The target is large ribosomal subunit protein eL18: MDGRQVASKHRGSQMSNPNSKTNAQLVDVINQLKAQSRETGSAVWRDVAIRLSKSRKNWAQPNLSRVSRHAPDGATILVPGKLLGSGEVSSNHTVAAYSVSNGAREKIEAAGGRIMTYGELMNENPSGKGVVILG

The starting nanobody, numbered sequentially like the target: EVQLVESGGGTVQPGGSLRLSCEVSGTNIRILIGGWDRQAPGKQRELVATITSSGTTKYADSVKGRFAISRDKDKNTVYLEMNNLKPEDTAVYYCDVLISQPGRNYVIGSWGQGTQVTVSS

This is the structural model for those sequences.
């Protein structure tokens, strides 16, 4: 947060004091993604930022069946929303999502995969090469 | 931005046929996997069929032999031919695609808004 702790100021968002702490956390995540896109020249982070800027009811909510359908074995999955636990996965995926249900976390980890924050993924794969966005 | 337009739904008697179309539009898109899901009232969304860019198809057991998925690479369109329709095929059918765009180093899964198929008993 805080609705004002980032040194750079390119927003006029939120600050007639309507924003909750949760909203400020989301704004910070969006700004981090935009900054990464600017630094790397990769559009993947901006694409995720744009999707997260939409109303939360319109965010992605893929389940593990959709991961298994679309993701090659070992692929890194980027969810601009919440990963849900319905379905099965048999490959060790790295997944970054805004949130992950307990069921999804258990199944991903049981298959040898791992869950990351967006920040952790941006550090490990700065350009986002090869990720699968499930929107 | 990528947009999906489903069409071809409607009402048909048991034993009838319908052809669903999913036109995917956007700048320089390539469909890597095309697919159809469906959701019947009170049920969870389920896979119906998929087709890869190489033409490999996969079907839910409940539709094998009756449904055929295909694609038109020139028009970025995915089709679902549905034959010998039964009341249990009544559902909203959703196009679900995995796409790539030249110059992007990532791929995107996208869903359509759905088209209603009703098989009256």

All structures and binding outcomes here are computed, not measured.

## Step 1: Positions 106 and 108

What happens when the binder's CDR3 takes tyrosine 106 to phenylalanine and isoleucine 108 to glutamate?

The variant is expected to be a much weaker binder, and the starting design remains the incumbent, or best so far. Tyr106 rests against the target's Ala43, Val44, Val131 and Ile133 and hydrogen-bonds to Asp47. Phenylalanine lacks the hydroxyl, while Glu108 brings negative charge near Asp47. Either could hurt, but the variant has no reliable pose to inspect.

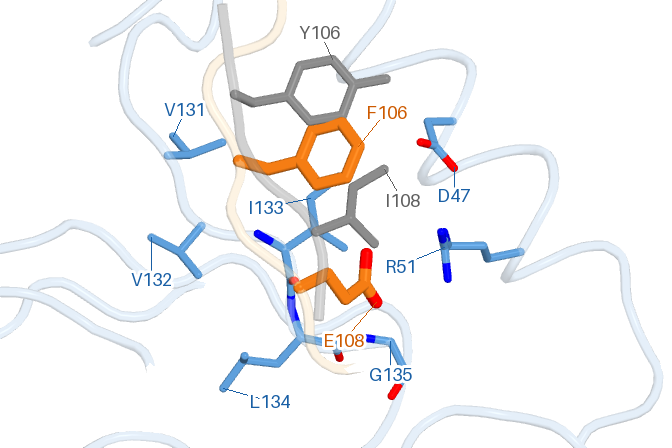
Phe106 and Glu108 laid onto the earlier pose near target Asp47 and Ile133, with old side chains gray, new ones orange and target residues blue. The close-ups each come from a single predicted structure, whose polar contacts are dashed; some don't hold up in repeat predictions, and the text doesn't count them.

## Step 2: Positions 50 and 107

How does the binder fare with threonine 50 to alanine in CDR2 and valine 107 to glutamate in CDR3?

The pair is computed to be favorable and becomes the incumbent. Ala50 still touches the target's Arg69. Val107 had paired its backbone with target Val131 and Ile133; Glu107 instead forms a salt bridge with Arg51, despite the like charge of nearby Asp47. The pose shifts, and the binder's Ile108 now pairs with the target's terminal strand. The salt bridge may explain the gain, though neither substitution is isolated.

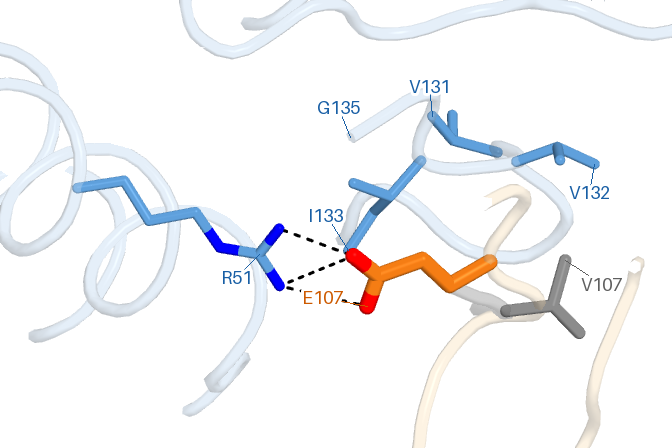
Valine 107 to glutamate, with target Arg51, Val131 and Ile133.

## Step 3: Positions 34 and 96

What follows from glycine 34 to lysine in CDR1 and aspartate 96 to methionine in CDR3?

A much weaker binder is expected, so the incumbent stays. Asp96 forms a salt bridge with the target's Arg69 and contacts His70, which Gly34 only grazes. No dependable pose emerges. Removing an acid and adding a base beside an arginine-rich helix plausibly turns attraction into repulsion.

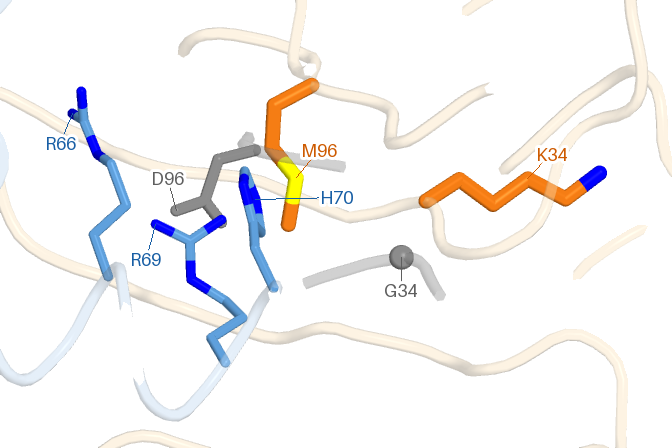
Met96 and Lys34 with target Arg66, Arg69 and His70.

## Step 4: Positions 107 and 108

What is the effect of glutamate 107 to valine with isoleucine 108 to tyrosine?

This combination is computed to be highly unfavorable and is dropped. Valine cannot keep the salt bridge to the target's Arg51. Ile108 nestles among target His70, Ala71, Val132 and Leu134, with backbone hydrogen bonds to Ile133 and Gly135, and tyrosine may fit there poorly. The variant cannot be placed reliably, and the two effects cannot be separated.

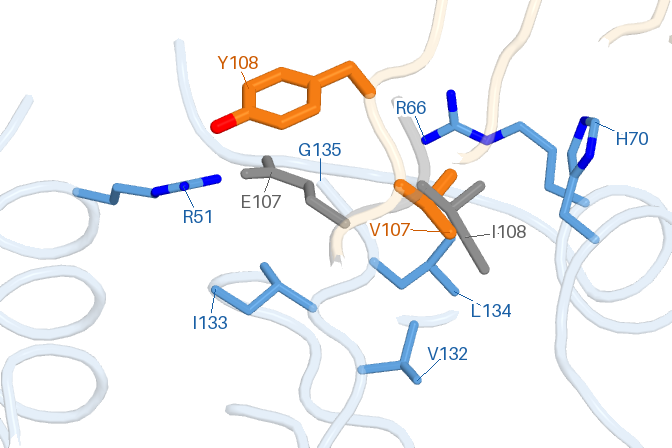
Tyr108 and Val107 laid onto the earlier pose near target Arg51, His70 and Leu134.

## Step 5: Position 108

What does isoleucine 108 to tryptophan do alone?

The result is expected to be a far weaker binder, and Ile108 stays. Its contacts with the target's helix and terminal strand give way to an uncertain pose. Tryptophan is also hydrophobic, so the likely trouble is the shape and bulk of its rings.

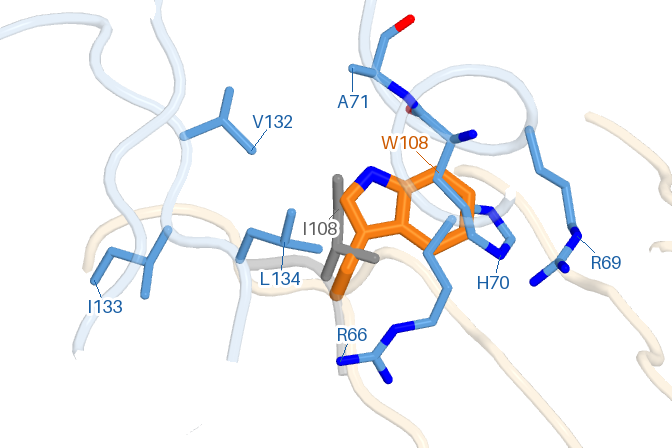
Trp108 laid onto the earlier pose among target His70, Ala71, Val132 and Leu134.

## Step 6: Positions 33 and 105

How do isoleucine 33 to leucine in CDR1 and asparagine 105 to aspartate in CDR3 compare with the incumbent?

They are computed to be unfavorable and are not kept. Leu33 retains contact with the target's His70 and adds Arg69. Asn105 lies against target Val44, Val131 and Ile133 and hydrogen-bonds to the backbone of Gly128 and Val131. Asp105 instead meets Lys129 and Gly130 in a shifted pose, and the binder's Tyr106 loses its backbone pairing with Ile133. Aspartate's charge and lack of an amide donor may suit the original site poorly, though Leu33 could contribute.

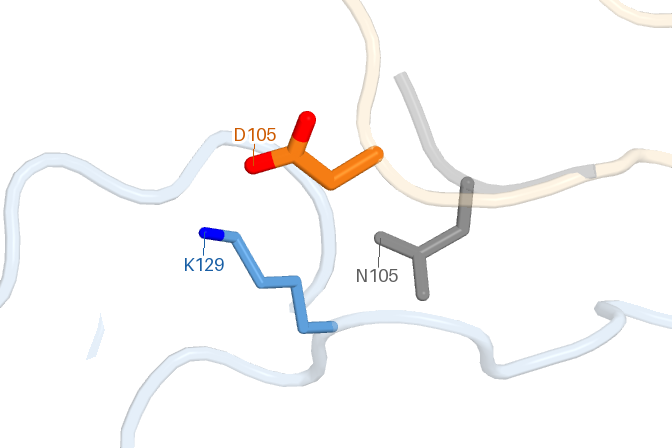
Asparagine 105 to aspartate near target Lys129, with the old binder laid onto the new pose.

## Step 7: Positions 33 and 106

What comes of isoleucine 33 to glycine together with tyrosine 106 to serine?

This design is expected to be a much stronger binder and takes over as incumbent. Gly33 hardly reaches the target's His70, and Ser106 gives up contact with Val132 while keeping the backbone bond to Ile133. The binder's Asp96 gains packing against Arg69. Smaller side chains may let the surfaces settle together, but the contacts do not explain so large a gain or show which substitution matters.

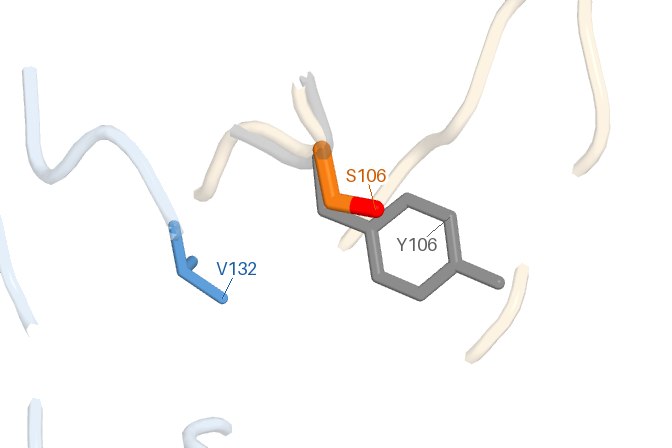
Tyrosine 106 to serine beside target Val132.

## Step 8: Positions 108 and 109

Where do isoleucine 108 to proline and glycine 109 to tyrosine lead?

Computed to be strongly unfavorable, they leave the incumbent in place. Ile108 pairs its backbone with the target's Ile133 and Gly135, and proline has no amide hydrogen to donate. Tyr109 adds bulk where glycine just brushes target Arg66. Either might account for the lack of a credible pose.

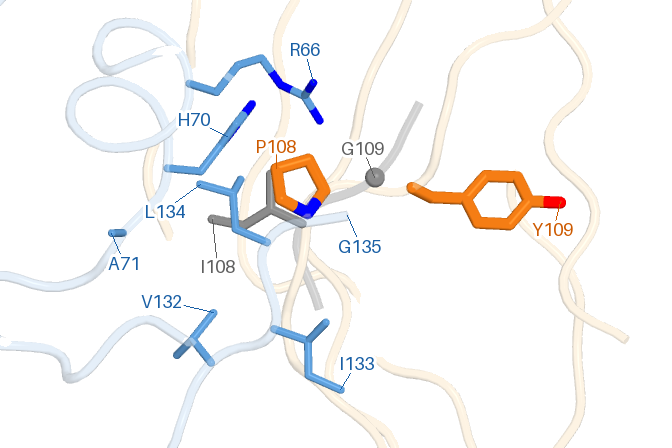
Pro108 and Tyr109 laid onto the earlier pose near target Arg66, Ile133 and Gly135.

## Step 9: Position 50

What happens with alanine 50 to threonine, the starting residue?

A stronger binder is expected, and it becomes the incumbent. Both residues touch the target's Arg69, but threonine, with its hydroxyl, also hydrogen-bonds to it. In the binder's framework, Trp36 gains a backbone hydrogen bond to Arg69, Asp37 gains a salt bridge with Arg66, and Leu47 moves from Arg69 to Ser65. This suggests that the gain in step 2 came from Glu107, although the background has since changed.

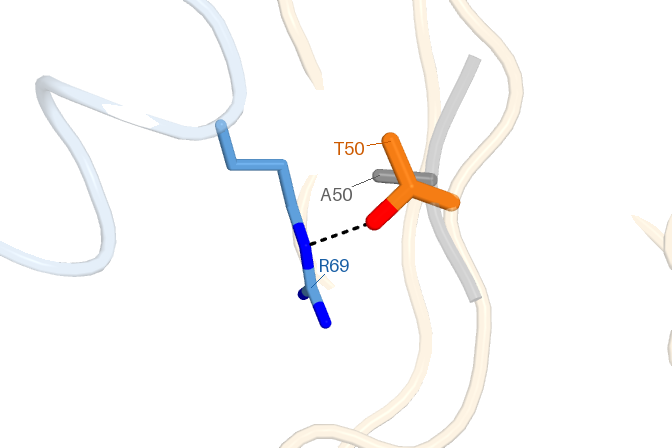
Alanine 50 to threonine beside target Arg69.

## Step 10: Position 108

How does isoleucine 108 to leucine turn out?

It is computed to be very unfavorable, so isoleucine is retained. Leu108 keeps the strand pairing and contact with the target's His70 and Leu134, and adds a backbone hydrogen bond to Arg66, but loses Ala71 and Val132. The framework contacts gained in step 9 also disappear. Since the two side chains are isomers, their branching appears to matter.

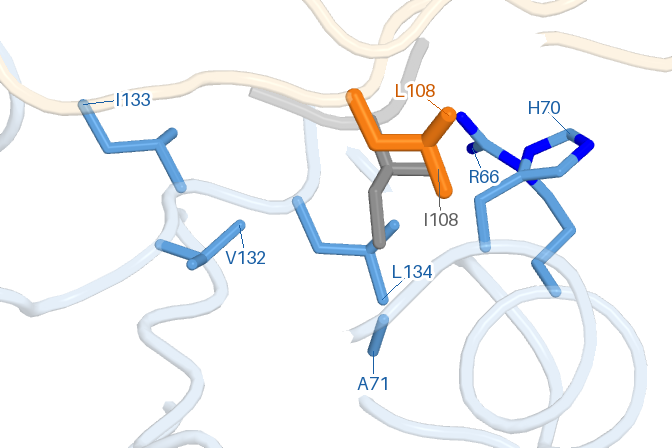
Isoleucine 108 to leucine among target His70, Ala71, Val132 and Leu134.

## Step 11: Positions 35 and 97

What about glycine 35 to glutamine in CDR1 with valine 97 to asparagine in CDR3?

The variant is expected to be a much weaker binder and is set aside. Gly35 only skims the target's Arg69 and His70, and Val97 scarcely meets His70. Such light contacts do not explain why no reliable pose remains; crowding or a disturbed nanobody fold is possible.

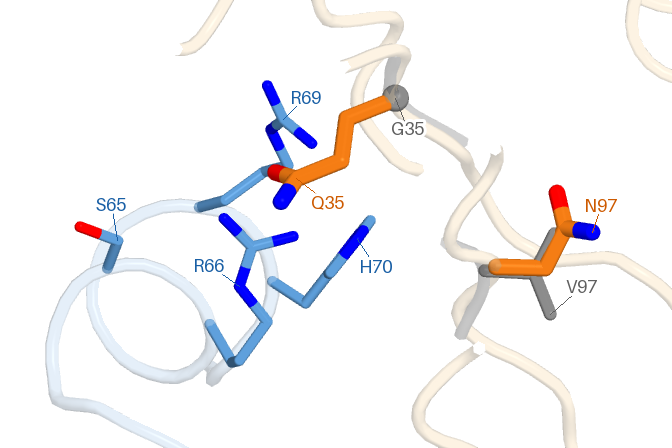
Gln35 and Asn97 laid onto the earlier pose near target Arg69 and His70.

## Step 12: Positions 96 and 108

How does the design respond to aspartate 96 to arginine and isoleucine 108 to threonine?

The change is computed to be highly unfavorable, and the incumbent holds. Asp96 had salt bridges with the target's Arg66 and Arg69 and a hydrogen bond to His70. The binder now adopts a different pose, with Arg96 at target Asn123 and Pro126, and Thr108 at Gln32. Charge repulsion and lost hydrophobic packing could each drive it from the original site.

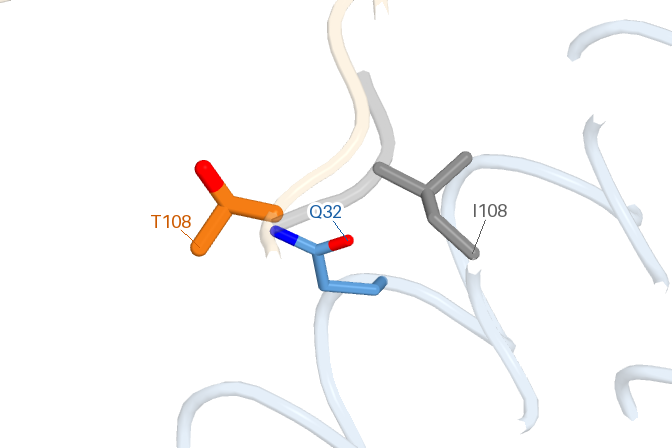
Isoleucine 108 to threonine near target Gln32, with the old binder laid onto the new pose.

## Step 13: Positions 106 and 108

What results from serine 106 to phenylalanine plus isoleucine 108 to tyrosine?

This version is expected to be a far weaker binder and is not carried forward. Both positions keep their backbone pairing. Phe106 adds contact with the target's Val132, and Tyr108 trades Ala71 for Arg66. However, the binder's Trp36 loses its bond to Arg69, and Asp96 its packing against His70. The rings may unsettle the fit along the helix.

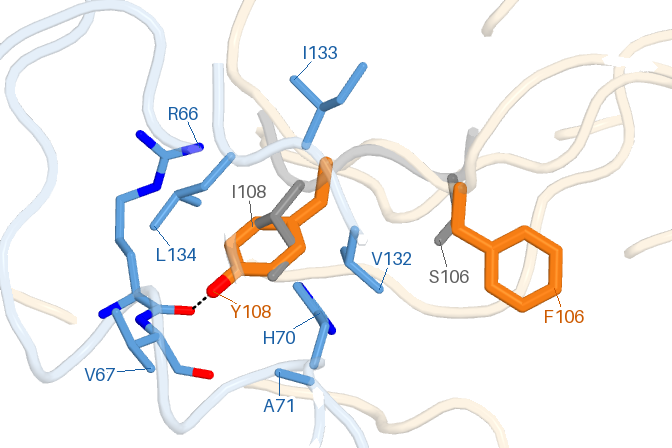
Tyr108 and Phe106 with target Arg66, His70 and Val132.

## Step 14: Position 108

And what does isoleucine 108 to tyrosine do by itself?

Alone, it is also computed to be strongly unfavorable, and the incumbent stands. Tyr108 reaches the target's Arg66 and Val67 and hydrogen-bonds to the backbone of Val67 and Ala71. Yet its backbone bond to Gly135 goes, as do the framework contacts from step 9. The new contacts apparently cannot repay that disruption, and the previous step's loss need not involve Phe106.

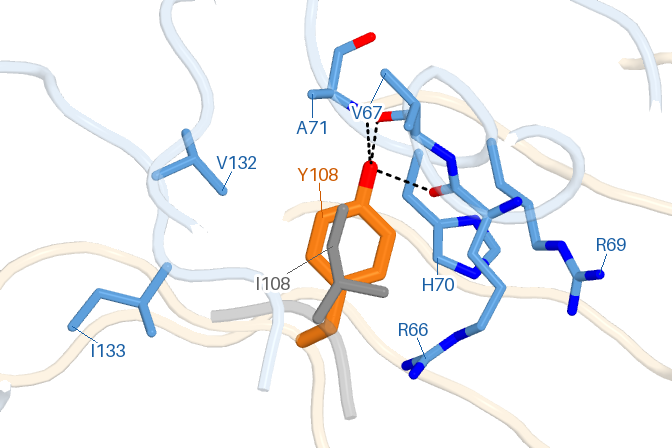
Isoleucine 108 to tyrosine among target Arg66, Val67, His70 and Ala71.

## Step 15: Position 34

What is the outcome of glycine 34 to arginine?

A much weaker binder is expected, and glycine stays. Gly34 lies at the fringe of the target's Arg69 and His70; Arg34 only grazes His70, and the framework contacts from step 9 are again lost. As with lysine in step 3, a long, positive side chain probably suits this basic surface poorly.

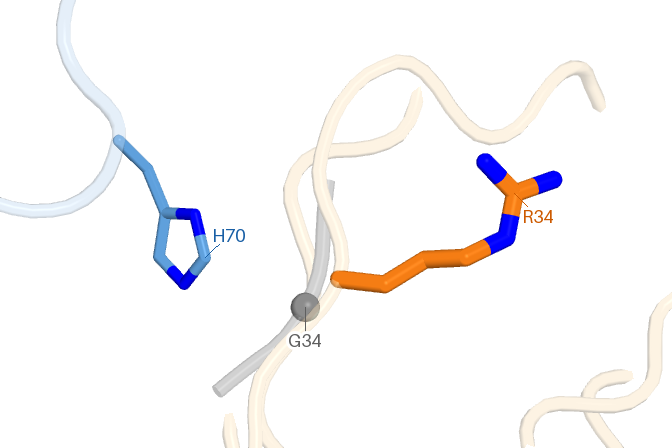
Glycine 34 to arginine near target His70.

## The resulting design

The best design overall comes from step 9 and is expected to be a much stronger binder than the start, with a confidently modelled interface. It carries isoleucine 33 to glycine, tyrosine 106 to serine and valine 107 to glutamate.

Its sequence: EVQLVESGGGTVQPGGSLRLSCEVSGTNIRILGGGWDRQAPGKQRELVATITSSGTTKYADSVKGRFAISRDKDKNTVYLEMNNLKPEDTAVYYCDVLISQPGRNSEIGSWGQGTQVTVSS

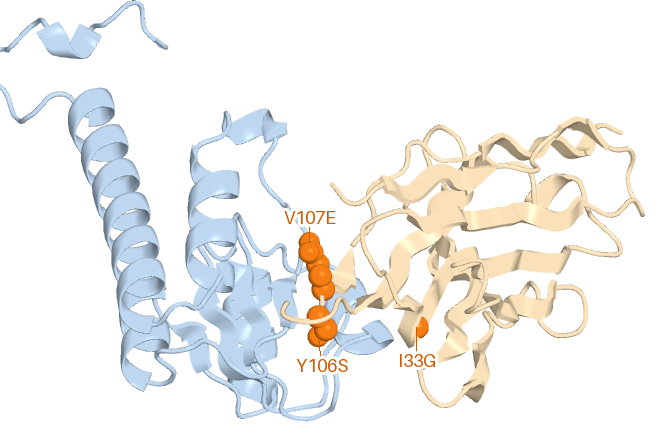
The final complex, with the target pale blue, the binder pale orange and side chains that differ from the start as orange spheres.

The predictions favor a binder that meets the target's Arg66, Arg69 and His70 with acidic and polar groups: Asp37, Asp96 and the hydroxyl of Thr50. Along the target's terminal strand, they favor backbone pairing through positions 106 and 108, with isoleucine at 108 fitting among His70, Ala71, Val132 and Leu134. They also support a neutral amide at 105, an acid at 107 facing Arg51, and small residues at 33 and 106, though these were only tested in paired substitutions.

They disfavor positive charge at 34, and leucine or aromatic rings at 108. With less certainty about the individual cause, they also argue against removing the acid at 96, placing proline at 108, or enlarging the glycines at 35 and 109.